# Reshaping a nanobody interface against NapD

The target was the NapD protein from Bacillaceae: MVISSFIAEFTQKERERVRTELEEFSGVEIHKVIDNTKFILTLEKRTLDESYKTADRMSKISGLTHLCLVYTNFEDEVAGHSQAET

The starting binder was a nanobody (VHH): QVQLVESGGGLVQAGDSLRLSCAASGRTSHLKQMAWFRQAPGKEREFVAAIILDSGTTYYADSVRGRFTISKDNAKNTVNLRMNSLKSEDTAIYYCAAASFVAEIYPSPSGVYGYWGQGTQVTVSS

The two are predicted to dock like this:
């Protein structure tokens, strides 16, 4: 299983609409609300490809002004292993 | 819909420079990040460079760092790749790619990008 972390931004008046639409995606959990304009959320999927395709779909939610993938726990190999291996 | 069109590819000698351009058209306001990938015959497509369109932040594969430069122009609809000190190993089809969200994972995986150009061939001879 792959867990990815995102920051989602929206205007205050769109918060509940954005929350509702995000929570319709399988594997999404909203963990924190910052300044009533941002969610900190995680997405759990079986594969990286499913995670990226889901993120593309989430990015199109009406009222969402920004979506940033900030971390994925899958195998660290993308973030560091190839640099360390020389 | 978004269309990406690469240009500037060609045949050059080792040590030469080339400049690739990628023009984005259509509904480009949703694009947040653009990148170059390349694919040599018989190999997997590999990341070359990326730029976050809003901030101008750039990322490079280790194999090209210091030789290649990704940049955007003021219109935000065109992204360029300046390739200096070209080597035969740089021979590949170069693809422009774009994503509707920002990924702060280095190097960015190809699956992040939902829009792709048709590619432009770069051939570096000895």
């Amino acid at each position: 299983m792959v867990i990815s972390s995102f920051i989602a931004e929206f205007t205050q008046k769109e918060r509940e609409r954005v929350r509702t639409e995000l929570e319709e995606f399988s594997g999404v959990e909203i963990h924190k609300v910052i300044d009533n304009t941002k969610f900190i959320l995680t997405l759990e999927k079986r594969t990286l490809d499913e995670s990226y395709k889901t993120a593309d779909r989430m990015s199109k939610i009406s009222g969402l002004t920004h979506l940033c993938l900030v971390y994925t726990n899958f195998e660290d190999e993308v973030a560091g292993h190839s640099q360390a291996e020389t | 819909q978004v269309q990406l069109v690469e240009s500037g590819g060609g045949l050059v000698q080792a040590g030469d420079s080339l400049r690739l351009s990628c023009a984005a058209s259509g509904r480009t306001s949703h694009l947040k990040q653009m990148a170059w990938f390349r694919q040599a015959p018989g190999k997997e497509r590999e990341f070359v460079a990326a730029i976050i369109l809003d901030s101008g932040t750039t990322y490079y594969a280790d194999s090209v760092r210091g030789r290649f430069t990704i940049s955007k122009d003021n219109a935000k609809n065109t992204v360029n790749l300046r390739m200096n000190s070209l080597k035969s190993e740089d021979t590949a089809i170069y693809y422009c790619a774009a994503a509707s969200f920002v990924a702060e994972i280095y190097p960015s995986p190809s699956g992040v990008y939902g829009y792709w150009g048709q590619g432009t061939q770069v051939t570096v001879s000895s």

The site combined a target helix, bearing Y52, A55, D56, S59 and K60, with a strand running from T65 to T72. The binder's CDR3 loop lay along that strand, with backbone hydrogen bonds from V102 and E104, while its F101 packed between strand and helix. Numbering is sequential along each chain, not by an antibody scheme. All structures and binding effects were computed by a predictive model, not measured.

## Trial 1: F101->L, V102->H, P107->T, G111->P

These four swaps brought a large predicted loss against the starting design, the first baseline. Binder F101 had contacted target A55, D56, L67 and L69, and binder V102 had rested against target H66 and C68. The variant could not be placed reliably. Shrinking one hydrophobic side chain and making its neighbour polar may have hurt, as may moving a proline within the loop.

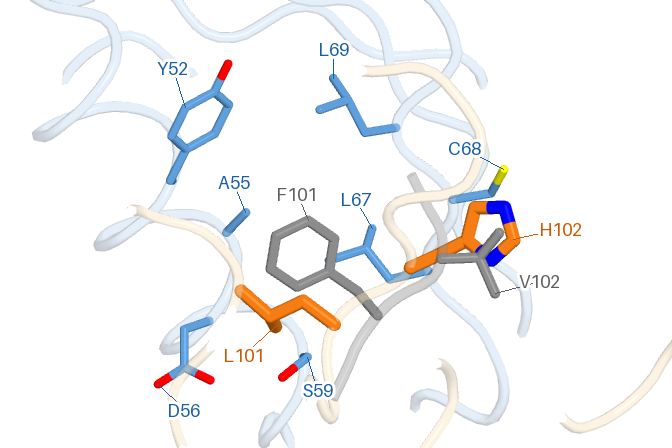
F101->L and V102->H overlaid on the baseline pose near target A55, D56 and L67 to L69, with old side chains gray, new ones orange and target residues blue. Only one of the repeated predictions is pictured each time, with dashes for its possible hydrogen bonds; the description keeps to bonds found in a majority of the models.

## Trial 2: E104->Q, G111->Y

The pair gave a large predicted loss and no dependable pose. Binder E104 had packed against target C68, while binder G111 had grazed target Y52. Glutamine nearly preserves glutamate's shape, so the bulky replacement for glycine was a plausible, unproven cause.

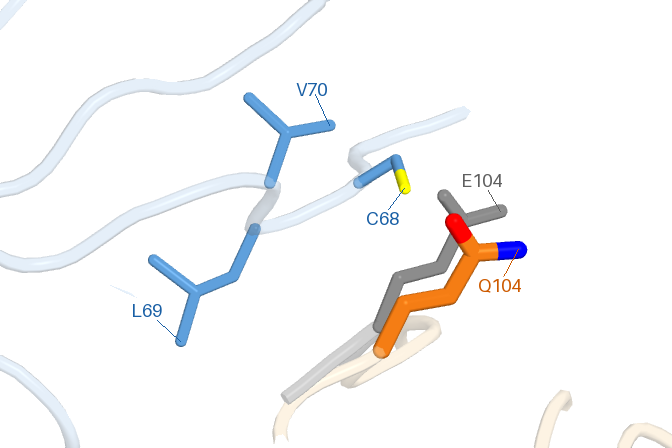
E104->Q overlaid on the baseline pose beside target C68, L69 and V70.

## Trial 3: V102->E, Y106->A, G111->D, V112->Y

A large predicted loss followed, with the binder's placement uncertain. Binder V102 had lain along the target strand and V112 against target Y52; the other two residues had made only marginal contact. Charge at 102 or bulk at 112 may have disturbed this packing.

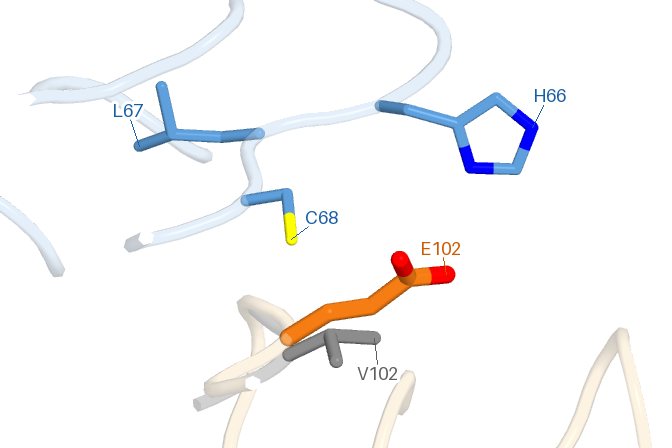
V102->E beside target H66, L67 and C68.

## Trial 4: S100->T, Y115->W

Predicted binding was essentially unchanged, so neither swap was kept. In a shifted pose, binder T100 hydrogen-bonded to target D56 and S59, which serine had only brushed. Position 115 traded a faint contact with target K60 for one with D56.

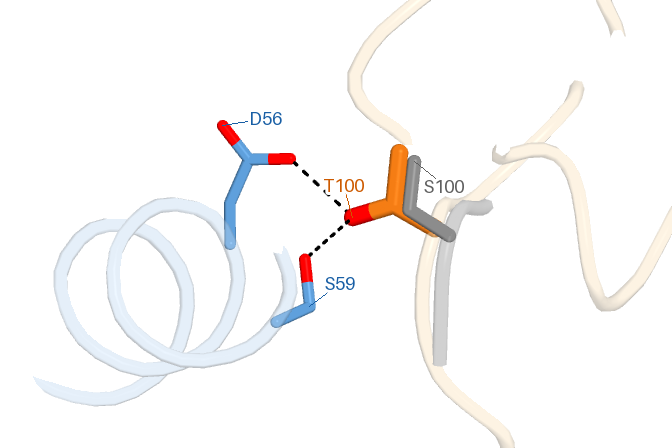
S100->T beside target D56 and S59.

## Trial 5: T57->S, E104->R

Together these produced a predicted gain and became the baseline. Binder position 57, in CDR2, had no lasting target contact before or after. Binder R104 retained glutamate's packing against target C68 and backbone bond to L69. Despite the charge reversal, the contacts did not explain the gain.

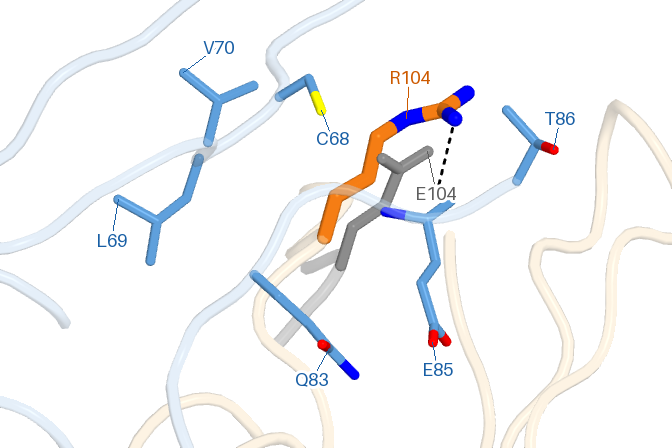
E104->R with target C68 to V70, Q83, E85 and T86.

## Trial 6: F101->Y, V102->I

The result was a predicted gain, and both swaps were carried forward. As the pose shifted, binder Y101 kept the ring's contacts and added target S59. Binder I102 stopped packing against target H66 but retained C68 and the backbone bonds to L67 and L69. Preserving an aromatic ring and a strand-favoring, beta-branched residue probably suited the site, though neither swap was isolated.

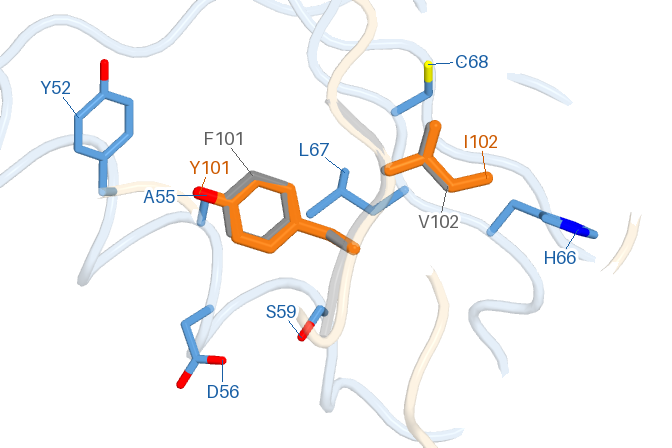
F101->Y and V102->I with target A55, D56, S59 and H66 to C68.

## Trial 7: Y101->I, A103->P

This combination caused a large predicted loss and left the pose unresolved. Binder Y101 had bridged helix and strand, and A103 had touched target L69. Isoleucine lacks the ring's reach, and proline may have distorted the paired backbone.

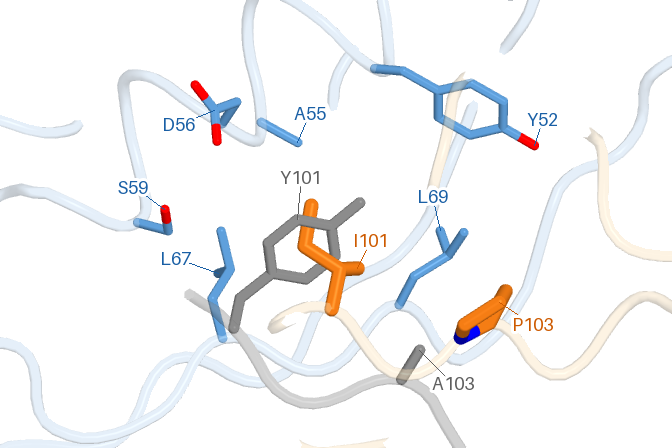
Y101->I and A103->P near target A55, D56, L67 and L69.

## Trial 8: S100->G, Y101->G

The two glycines led to a large predicted loss, without a trustworthy pose. They removed the hydroxyl bonded to target D56 and the ring lodged between helix and strand, and probably loosened the loop as well.

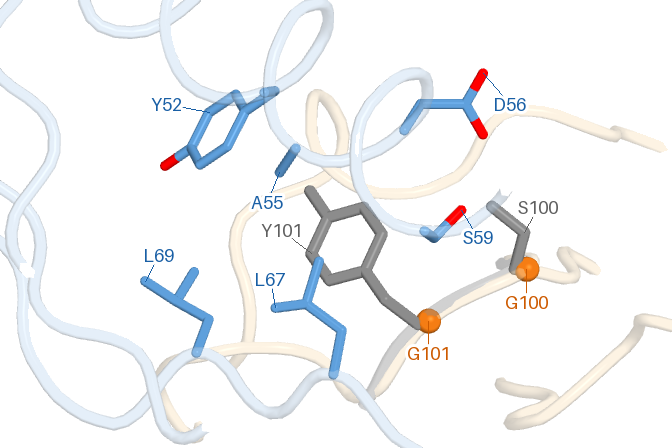
S100->G and Y101->G overlaid on the baseline pose near target A55, D56, S59 and L67.

## Trial 9: S100->Q, G111->N

The predicted loss was large, and no clear binding arrangement emerged. Glutamine may have been too long to reproduce binder S100's bond to target D56. Asparagine at 111, near target Y52, may have restricted a turn that glycine allowed.

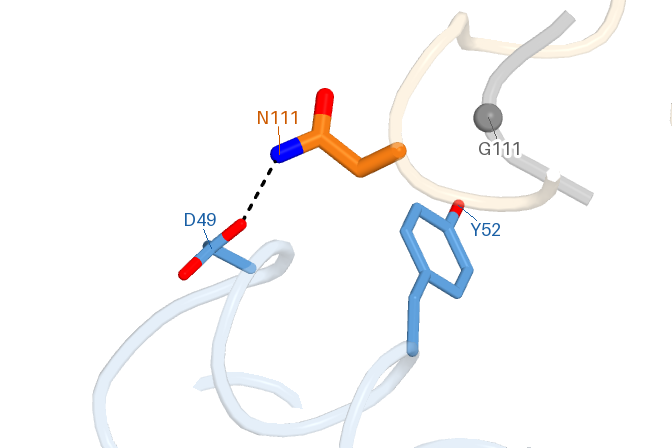
G111->N near target D49 and Y52.

## Trial 10: D54->L, S100->R

These swaps incurred a large predicted loss. In the binder's CDR2, leucine could not replace D54's hydrogen bond to target H66. Binder R100 gave up the bond to target D56 and lay against K60, another positive side chain. Either change could have been costly.

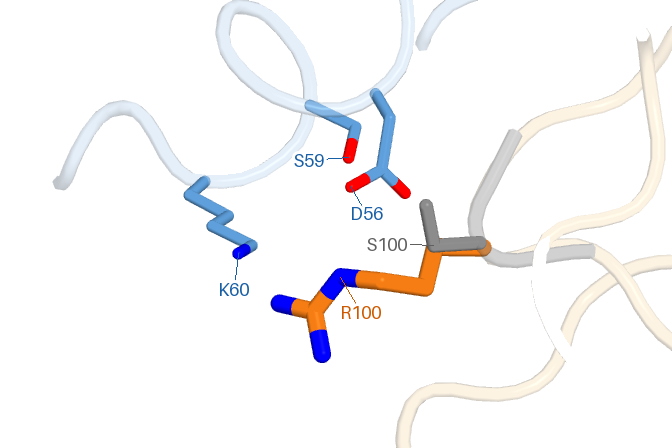
S100->R beside target D56, S59 and K60.

## Trial 11: S100->T, Y115->E

A predicted gain made this pair part of the baseline. The pose shifted, and binder T100 bonded to target S59 as well as D56; position 115 had no stable contact before or after. The extra bond may have helped, but threonine had formed both bonds in trial 4 without a gain, so E115 or the intervening swaps could have mattered.

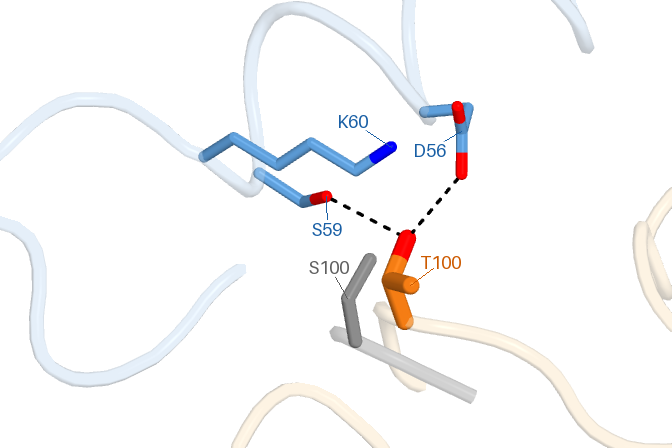
S100->T beside target D56, S59 and K60.

## Trial 12: Y101->F, P109->A

The prediction hardly moved, and the baseline stood. In an altered pose, binder F101 exchanged target L69 for Y52, which binder A109 only skimmed where proline had packed. Binder R104 also lost its contacts with target C68 and L69. These changes may have offset one another.

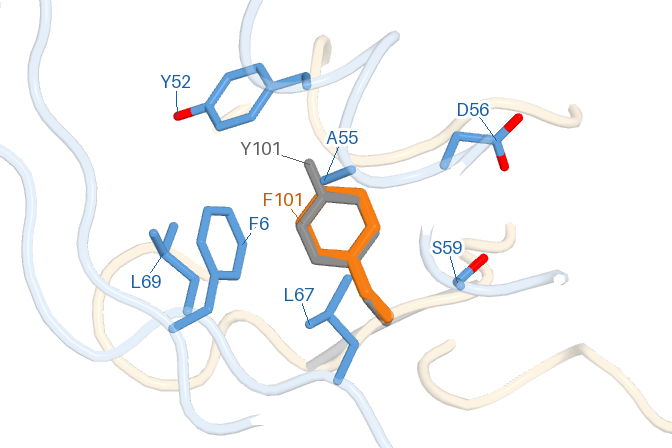
Y101->F among target F6, Y52, A55, D56, L67 and L69.

## Trial 13: A103->L, I105->L

Two leucines gave a large predicted loss and an indeterminate pose. Binder A103 had contacted target L69, and binder I105 had covered target L69, V70 and Y71. Extra bulk at 103 or different branching at 105 may have spoiled the fit, even though both remained hydrophobic.

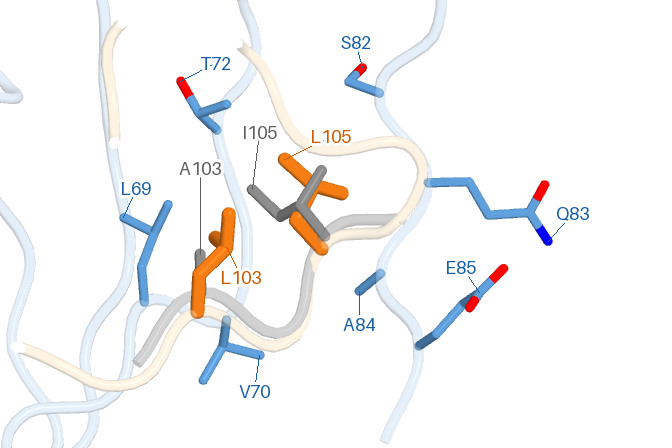
A103->L and I105->L near target L69, V70, T72 and S82 to E85.

## Trial 14: I102->F, G111->I

This variant showed a large predicted loss and could not be positioned with confidence. Binder I102 had paired with the target strand and packed against C68. A ring may have crowded that pairing, or isoleucine at 111 may have strained the loop near target Y52.

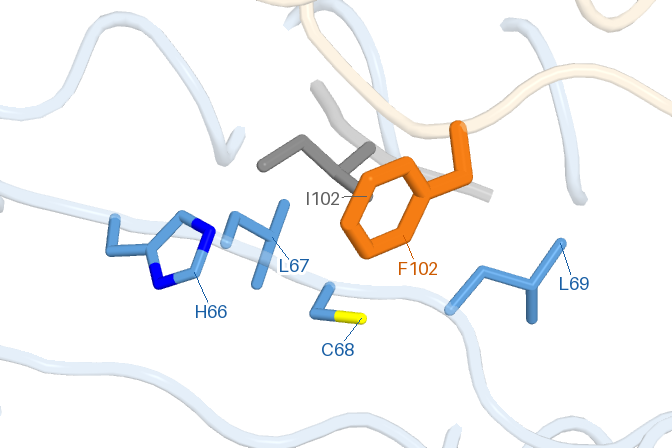
I102->F overlaid on the baseline pose beside target H66 to L69.

## Trial 15: I105->M, Y106->D

The outcome was a predicted loss. With the pose shifted, binder M105 retained target L69 but lost V70 and Y71, and binder D106 lacked tyrosine's light touch on target H81. Flexible methionine seemed to cover the strand less well, although aspartate may have contributed.

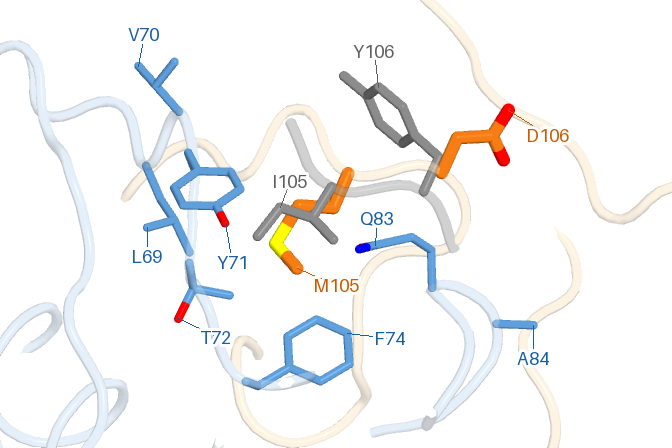
I105->M and Y106->D near target L69 to T72 and F74.

## Trial 16: Y101->F, R104->E, P109->A, G114->S

These four swaps yielded a predicted gain and were adopted. The pose moved, and binder F101 left target L69 for F6 and Y52 while keeping A55, D56 and L67. Binder A109 preserved the packing against target Y52, S114 added a hydrogen bond to target D56, and the unchanged Y106 reached target T72.

Binder E104 lost arginine's contacts with target C68, L69 and the T86 backbone. Because the swaps at 101 and 109 had been neutral together in trial 12, the gain apparently depended on S114, E104 or both.

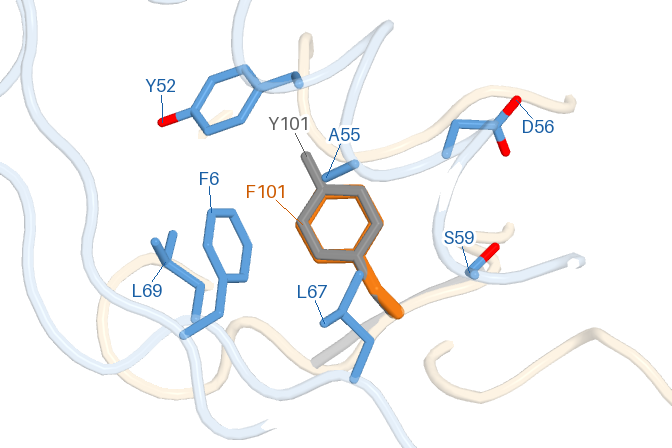
Y101->F among target F6, Y52, A55, D56, L67 and L69.

## Trial 17: T100->D, A109->Q

A large predicted loss resulted, with no reliable pose. Binder T100 had bonded to target D56 and S59, where aspartate would probably meet charge repulsion. Glutamine at 109 may also have fitted poorly against target Y52.

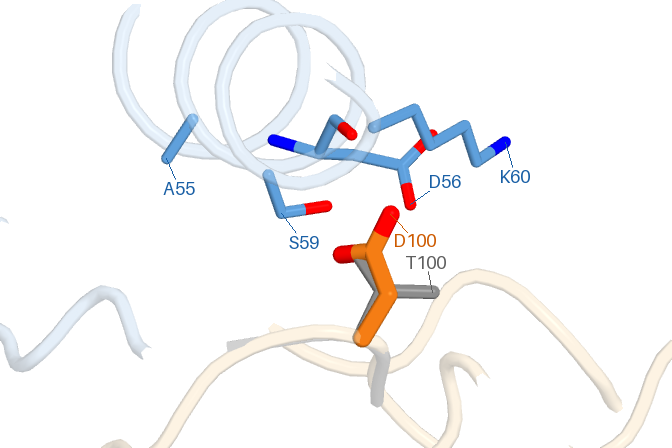
T100->D overlaid on the baseline pose near target A55, D56, S59 and K60.

## Trial 18: S57->T, I102->V, A103->V, S114->G

The set produced a large predicted loss. Both binder valines maintained the strand contacts, V102 also touched target H66, and position 57 still made no lasting contact. However, the hydrogen bonds from binder S114 to target D56 and from binder D54 to target H66 disappeared, plausibly accounting for part of the loss.

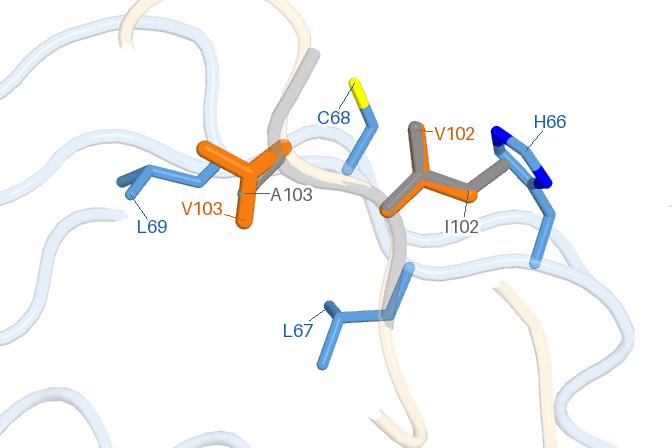
I102->V and A103->V beside target H66 to L69.

## The resulting design

The best design came from trial 16: QVQLVESGGGLVQAGDSLRLSCAASGRTSHLKQMAWFRQAPGKEREFVAAIILDSGSTYYADSVRGRFTISKDNAKNTVNLRMNSLKSEDTAIYYCAAATFIAEIYPSASGVYSEWGQGTQVTVSS

It carried T57->S, S100->T, V102->I, P109->A, G114->S and Y115->E, with a large predicted gain over the start and a confidently modelled interface. Outside CDR3, binder H30 packed against target K60, K32 bonded to the backbone of target T65, and D54 bonded to target H66.

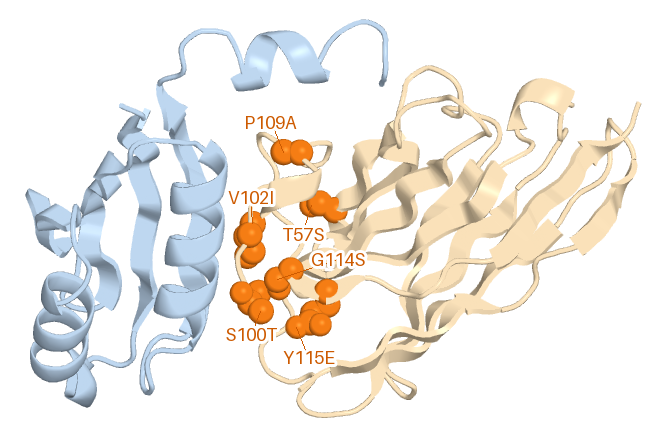
The final complex, with the target pale blue, the binder pale orange and side chains that differ from the start as orange spheres.

## What NapD wanted from a binder

The predictions favored a CDR3 paired with the target strand at L67 and L69, with beta-branched isoleucines at binder positions 102 and 105 and a small alanine at 103. An aromatic ring at 101 bridged strand and helix, binder Y106 covered target L69, T72 and V78, and compact nonpolar residues at 109 and 112 met target Y52. Around this core, the favored partners were short and polar: binder T100 for target D56 and S59, binder S114 for target D56, and binder D54 for target H66.

The predictions disfavored variants with glycine, long or charged residues at binder position 100, no ring at 101, polar or aromatic residues at 102, larger residues at 103, or a replacement for G111. All of these swaps came with others, so they marked likely risks rather than isolated causes.